# Designing a minibinder against a HicB family antitoxin

The target is a HicB family antitoxin from Negativicutes, part of a type II toxin-antitoxin system. The sequence used may be just one domain of it.

Target sequence: MEKMAYPVIFEKENDGYFVTVPDLNINTQGENLPEAIMMARDLISLYILDNEEEGKKIALPNTVKFELSKGAILSYVDIDMASYRKKYGSKTVKKNCTIPAWLNNKAEELNINFSKTLQEALMKKIS

Starting binder, 82 residues: DETRKELREILERLIKFLEWAVKRYPDDEEIFESLKQYIKLIAHRSGNPEIRESLKEIIAALEEKGRDVDDLRAVLDSFPVD

Predicted complex (target, then binder):
Amino acid sequence: MEKMAYPVIFEKENDGYFVTVPDLNINTQGENLPEAIMMARDLISLYILDNEEEGKKIALPNTVKFELSKGAILSYVDIDMASYRKKYGSKTVKKNCTIPAWLNNKAEELNINFSKTLQEALMKKIS
Amino acid sequence: DETRKELREILERLIKFLEWAVKRYPDDEEIFESLKQYIKLIAHRSGNPEIRESLKEIIAALEEKGRDVDDLRAVLDSFPVD
Repeated sequence: MEKMAYPVIFEKENDGYFVTVPDLNINTQGENLPEAIMMARDLISLYILDNEEEGKKIALPNTVKFELSKGAILSYVDIDMASYRKKYGSKTVKKNCTIPAWLNNKAEELNINFSKTLQEALMKKIS
Repeated sequence: DETRKELREILERLIKFLEWAVKRYPDDEEIFESLKQYIKLIAHRSGNPEIRESLKEIIAALEEKGRDVDDLRAVLDSFPVD
């Protein structure tokens, strides 16, 4: 899923807003509501990126009932993982695999980038 | 470049959250688990020496609050510094 929206709870405190993302069980804080929203987007995006680079599963947005304290703000925060991966995705892993020799030879003749091809195929399967 | 500067700013804001949380919620187990995750995340994304020192200070603050930080130190030390 490239674009998602997570529900985020913002609670006013004396020195800003405490931020909770229920589906991911993560927290952060911002000095004011705009900063808290920006921080939520960045935290969610980095959390997802780091976990997916480690091969861990990430909860999709699925919470639909919320018990909000007095004065709490609920808002959905949009996430664009394609953009975030392009900007900040840098960790790679080496995978050892085998393919038929005829396929290898043909791919090398055509100067096919094995890593890029593998990444594109995997992206299609997980979309 | 601009992308590395933008990421550094995001990580520095996370560091400020960690500093705040250690002081505000020293005894909260769920917050402590979150702090551990963020320390690992920050160390993984940046080898900047100034960021590394900030993480060491946060770990020291957790230890002063009575937390067992041996695993966190080992994890932090496993990541390269620029």

The site combines a helical face of the target, including Met39, Asp42, Leu43, Leu46, Asp50 and Tyr88, with neighboring strands that carry Phe18 and Asn25 through Gln29. The binder meets it with its first two helices. Every structure and outcome here is computed, and none is measured. Each mutant is compared with the reference, the best design so far, which is initially the starting binder.

## F17L

Phe17, in the binder's first helix, lies across the target's Asn27, Thr28 and Gln29. Can leucine stand in for it?

The mutant is far less likely to bind, by the model, which finds no dependable placement for it. A flat ring may cover this strand in a way that a branched chain cannot.

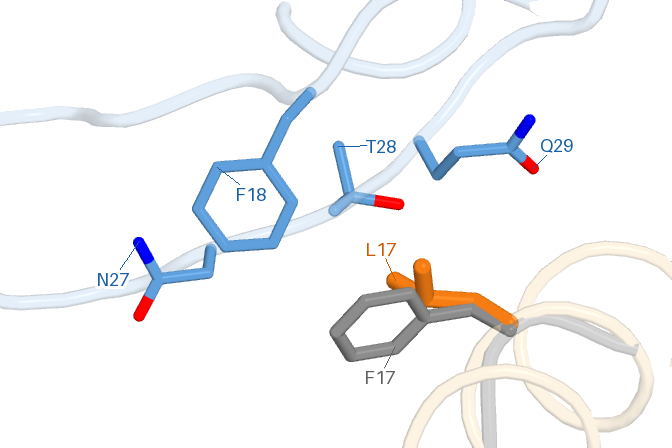
F17L overlaid on the reference pose near target Asn27, Thr28 and Gln29, with the old side chain gray, the new one orange and target residues blue. These views use one predicted model apiece and draw its polar contacts as dashes; the discussion ignores those that don't recur across predictions.

## L41Q

In the second helix, binder Leu41 rests against target Leu46 and Asp50. What happens if it becomes polar?

The calculation strongly disfavors glutamine and yields no convincing complex. An amide beside Leu46 probably gives up water without adequate compensation.

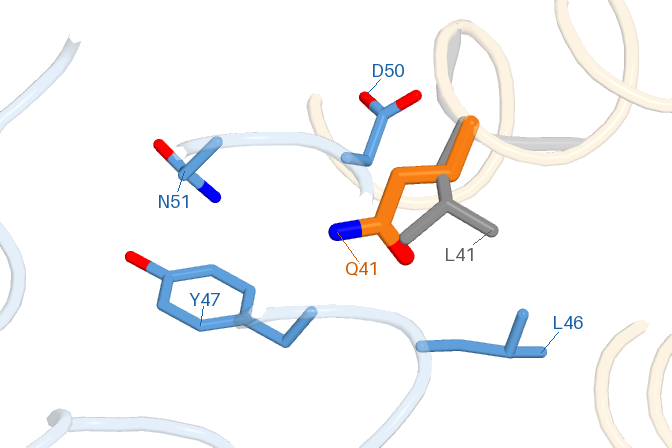
L41Q overlaid on the reference pose near target Leu46, Tyr47 and Asp50.

## L7M

Binder Leu7, in the first helix, touches target Leu46 and Tyr88. How does flexible methionine compare?

Predicted binding is about the same, and the reference stays. Met7 keeps both partners, suggesting that another hydrophobic chain with enough reach can do the job.

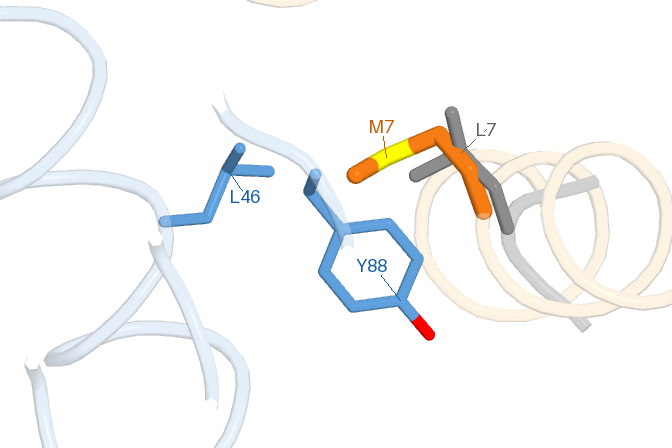
L7M with target Leu46 and Tyr88.

## L41F

Would a phenylalanine ring suit the spot where binder Leu41 meets target Leu46 and Asp50?

The modelled interface deteriorates. Phe41 touches the same residues, so the contacts do not explain the loss, though the ring may fit less comfortably.

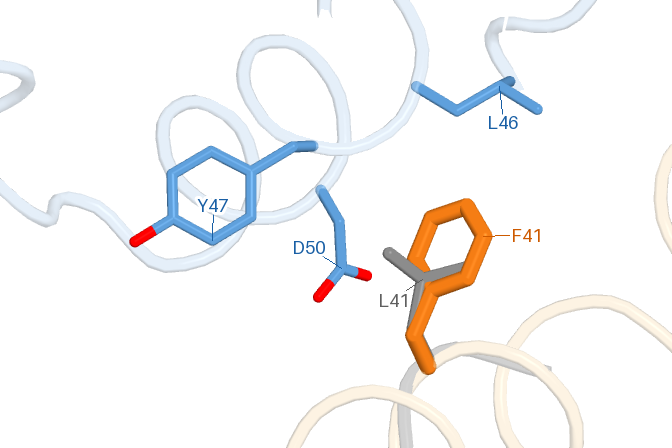
L41F with target Leu46, Tyr47 and Asp50.

## E6W

Glu6, in the binder's first helix, forms a salt bridge with target Lys87 and a hydrogen bond with Tyr88. What does tryptophan do here?

This mutant is predicted to bind more weakly. Trp6 leans on target Tyr84 instead, and binder Ile10 loses Tyr88. The new ring contact apparently cannot repay what is lost around Tyr88.

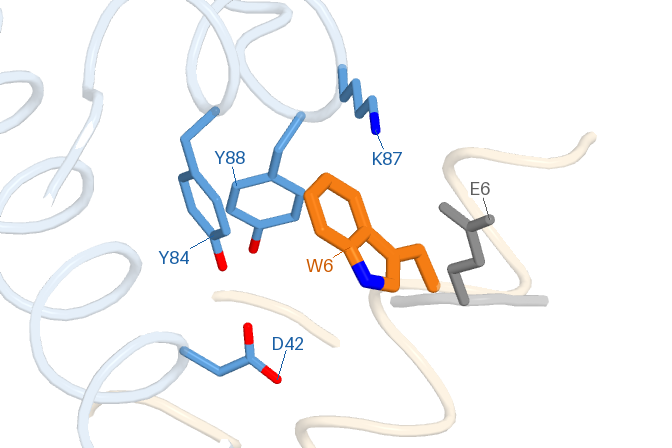
E6W with target Tyr84, Lys87 and Tyr88.

## F17N

The target residues under binder Phe17, Asn27 through Gln29, are polar. Is asparagine a better match?

The modelled interaction gets weaker. Asn17 hydrogen-bonds to Thr28 and Gln29 but leaves Asn27, so these bonds seem to be worth less than the ring's broad coverage.

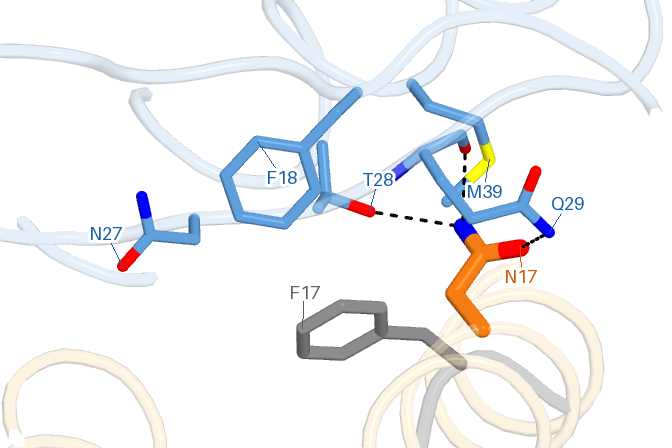
F17N with target Asn27, Thr28 and Gln29.

## L14K

Binder Leu14, in the first helix, contacts target Met39, near the acidic Asp42. How does lysine fare?

It is disfavored by the calculation. Lys14 hydrogen-bonds to the Met39 backbone and touches Asp42 and Leu43, but forms no salt bridge. Holding a charge in this largely hydrophobic patch is probably costly.

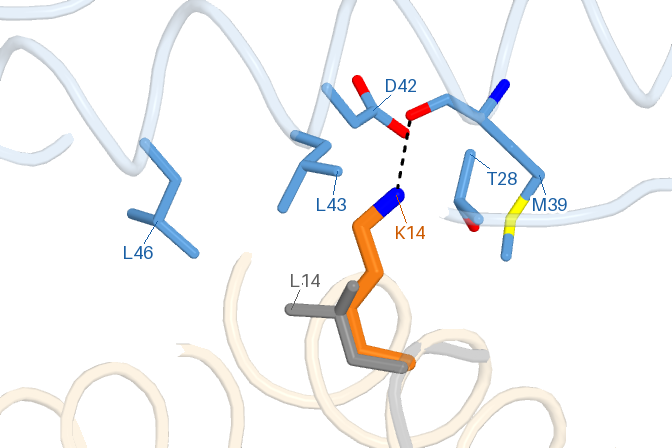
L14K with target Met39, Asp42 and Leu43.

## Q37N

Gln37, in the binder's second helix, hydrogen-bonds to target Tyr47. Does shortening it to asparagine matter?

The modelled interface is about as good as before, and the reference stays. Asn37 has no lasting contact with the target, which suggests the original bond contributes little.

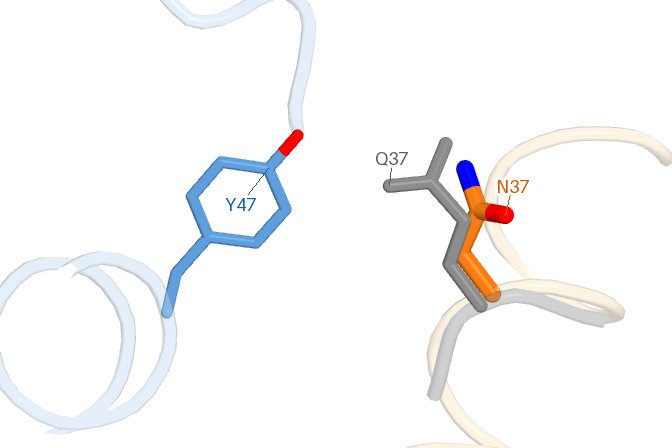
Q37N with target Tyr47.

## I10H

Binder Ile10, in the first helix, sits against target Asp42 and Tyr88. What if histidine takes its place?

The mutant is less likely to bind, by the model. His10 hydrogen-bonds to Asp42 and Tyr84 but leaves Tyr88, while binder Leu7 loses Leu46. The polar gains may come at the expense of the hydrophobic cluster.

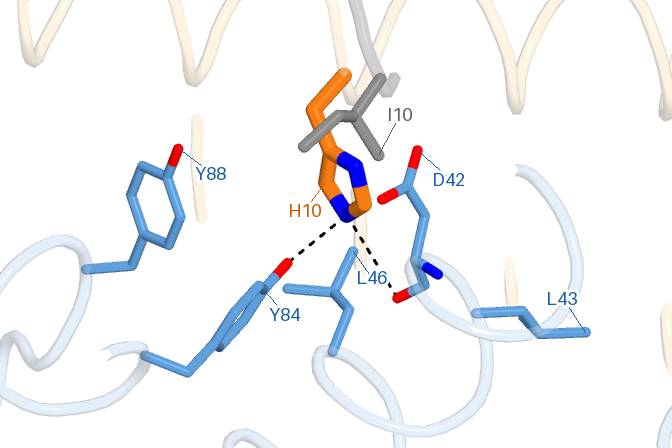
I10H with target Asp42, Tyr84 and Tyr88.

## F17Q

Glutamine reaches farther than asparagine. Can it replace binder Phe17 over target Asn27, Thr28 and Gln29?

Predicted binding is weaker. Gln17 touches only Gln29, leaving bare much of the strand that the ring covers.

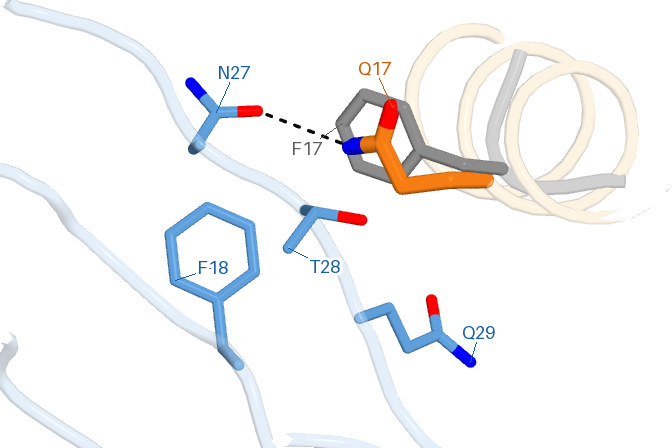
F17Q with target Asn27, Thr28 and Gln29.

## F17I

What about isoleucine, hydrophobic and branched near the backbone, where binder Phe17 spans target Asn27 through Gln29?

The model rates binding far less likely and cannot settle on a pose. Both aliphatic replacements fare worse than the amides, so ring shape seems to matter more than hydrophobicity alone.

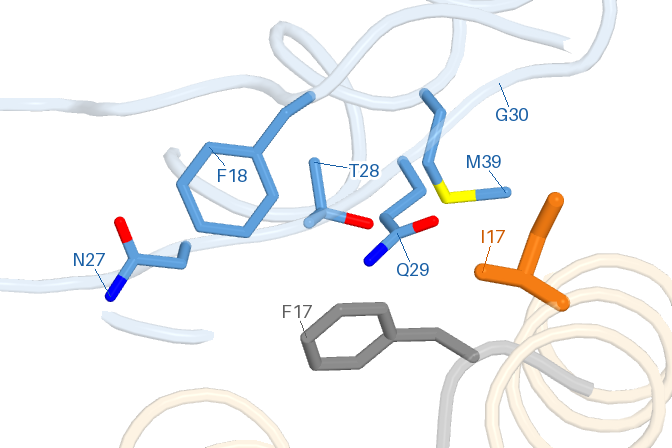
F17I with target Asn27, Thr28 and Gln29.

## L7Q

Binder Leu7 bridges target Leu46 and Tyr88. Will glutamine, roughly methionine's length, do the same?

The modelled interface deteriorates. Gln7 keeps Tyr88 but loses Leu46, probably because an amide is a poor partner for leucine.

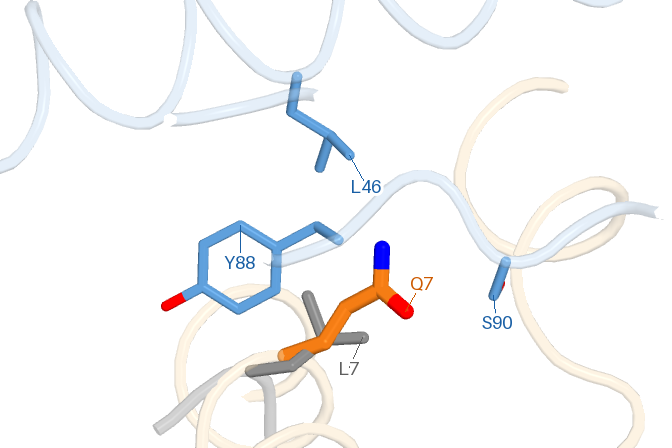
L7Q with target Leu46 and Tyr88.

## R13W

Arg13, in the binder's first helix, lies along target Met39 and forms a salt bridge with Asp42. How does tryptophan perform?

It is strongly disfavored by the calculation, and no reliable pose emerges. The ring offers hydrophobic surface but no charge to pair with Asp42, a likely cause.

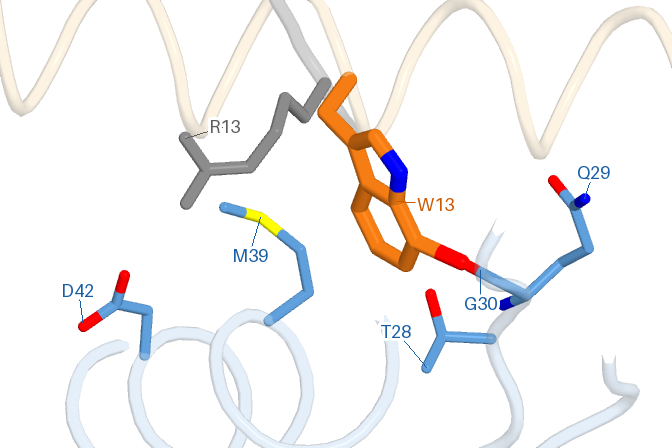
R13W with target Met39 and Asp42.

## L14F

Binder Leu14 touches only target Met39. What does the larger phenylalanine do?

The mutant is predicted to bind more tightly and becomes the reference. Phe14 contacts Met39, Asp42, Leu43 and Leu46, and binder Tyr38 gains a hydrogen bond to target Thr28. The ring seems to fill spare room without bringing in a charge as lysine does.

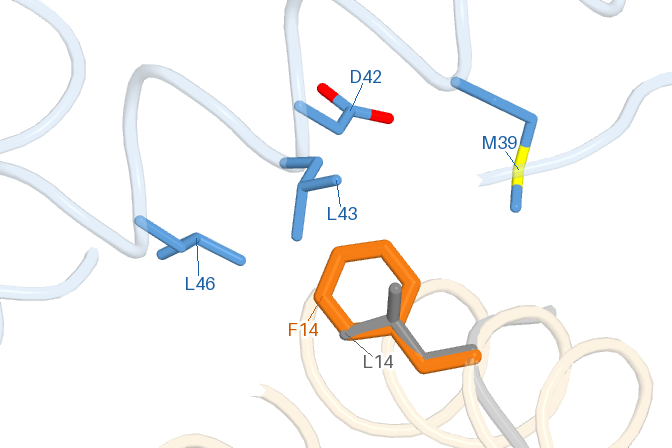
L14F with target Met39, Asp42, Leu43 and Leu46.

## R13I

With Phe14 in place, can isoleucine take over from binder Arg13 beside target Met39 and Asp42?

Binding becomes far less likely, by the model, with no trustworthy placement. Like tryptophan, isoleucine cannot form the salt bridge, which strengthens the case for a positive charge here.

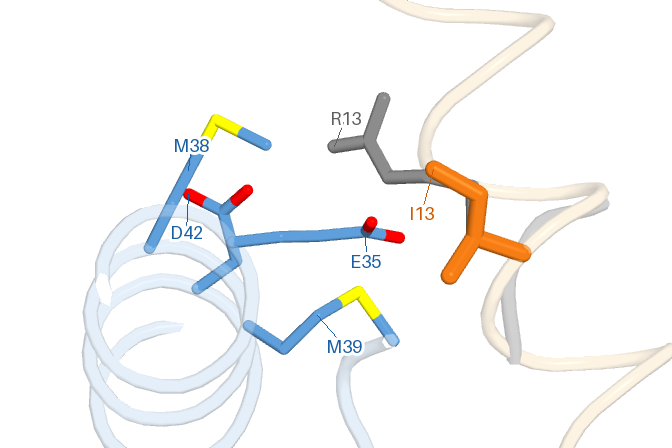
R13I overlaid on the reference pose near target Met39 and Asp42.

## L41A

Binder Leu41 now contacts target Leu46, Tyr47 and Asp50. What follows from trimming it to alanine?

The modelled interaction gets weaker. Ala41 retains only Asp50, and binder Leu7 also loses Leu46. Given the glutamine and phenylalanine results, this spot appears to need a medium-sized hydrophobic chain.

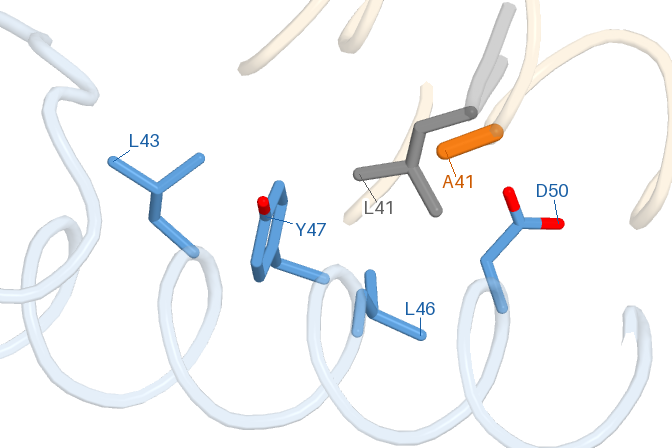
L41A with target Leu46, Tyr47 and Asp50.

## L7V

Is valine, hydrophobic but shorter, enough where binder Leu7 meets target Leu46 and Tyr88?

The mutant is predicted to bind much more weakly. Val7 touches only Tyr88, and binder Arg45 loses its salt bridge to target Asp50. Reaching Leu46 seems important, since methionine manages it and glutamine and valine do not.

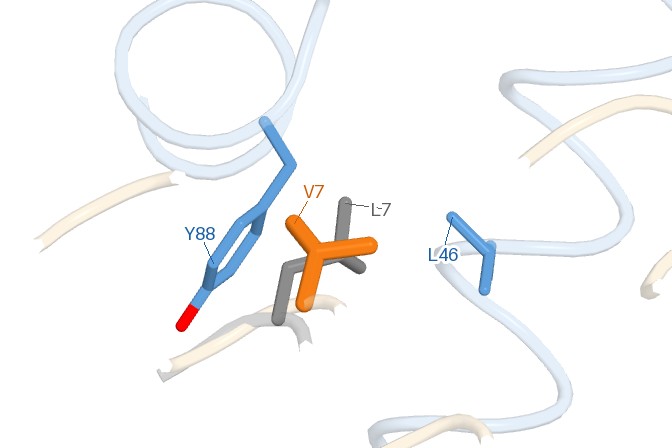
L7V with target Leu46 and Tyr88.

## T3H

Thr3, near the start of the binder's first helix, touches target Lys87 and Tyr88. What does histidine change?

The modelled interface improves, and this mutant, which retains L14F, becomes the reference. His3 rests on Lys87, while binder Glu6 gives up its salt bridge to that lysine and settles against Tyr88. These shifts do not clearly explain the gain.

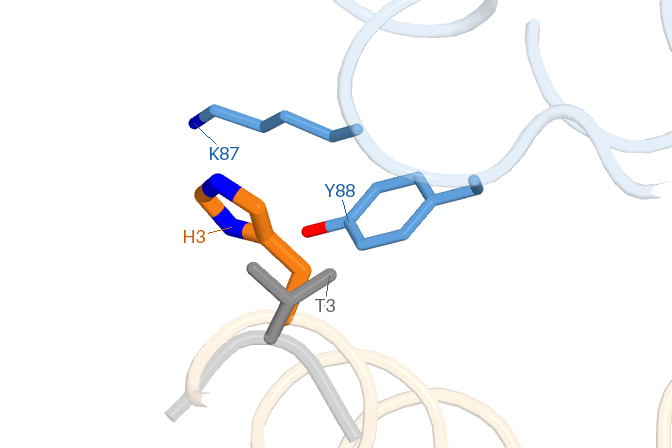
T3H with target Lys87 and Tyr88.

## Q37K

In the current reference, binder Gln37 only grazes target Tyr47. What happens with the longer, charged lysine?

It is favored by the calculation and is kept. Lys37 lies along Ile26 and Tyr47 and hydrogen-bonds to the backbone of Leu24 and Asn25. Its length probably lets it reach carbonyl oxygens that neither amide engages.

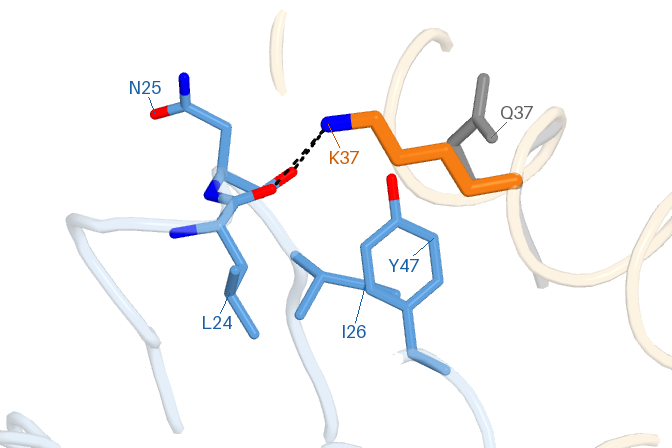
Q37K with target Leu24, Asn25, Ile26 and Tyr47.

## The resulting design

The best design overall is T3H+L14F+Q37K. By the model, it is far more likely to bind than the starting design, and its interface is predicted with confidence.

Final sequence: DEHRKELREILERFIKFLEWAVKRYPDDEEIFESLKKYIKLIAHRSGNPEIRESLKEIIAALEEKGRDVDDLRAVLDSFPVD

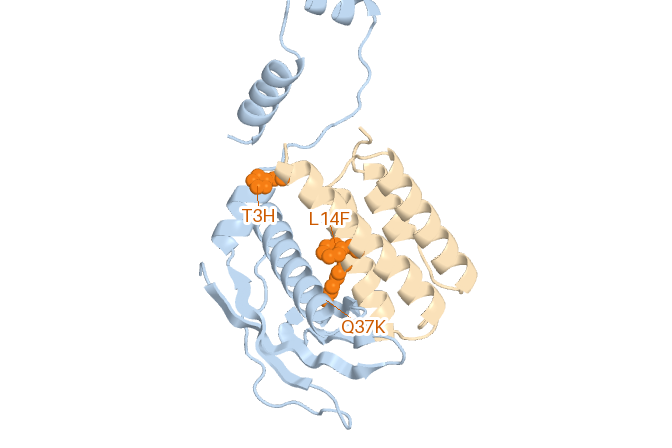
The final complex, with the target pale blue, the binder pale orange and the side chains changed from the start as orange spheres.

## What this target wants from a binder

The predictions favor a hydrophobic cluster around target Leu43, Leu46 and Tyr88. On the binder, that means leucine or methionine at position 7, isoleucine at 10, phenylalanine at 14 and leucine at 41. Beside it, they favor Phe17 across the target strand and Arg13 paired with target Asp42.

Toward the edges, the model prefers binder His3 by target Lys87, Glu6 by Tyr88 and Lys37 reaching the backbone of Leu24 and Asn25. Binder Tyr38 also hydrogen-bonds to the target strand, and Arg45 pairs with target Asp50 and Glu53, though neither is tested by an edit.

The calculations argue against polar groups in the cluster, shorter chains at binder positions 7 and 41, and bulky rings at 6 and 41. They also disfavor removing the ring at 17 or the charge at 13. New hydrogen bonds help the predicted interface little when they displace good hydrophobic contact.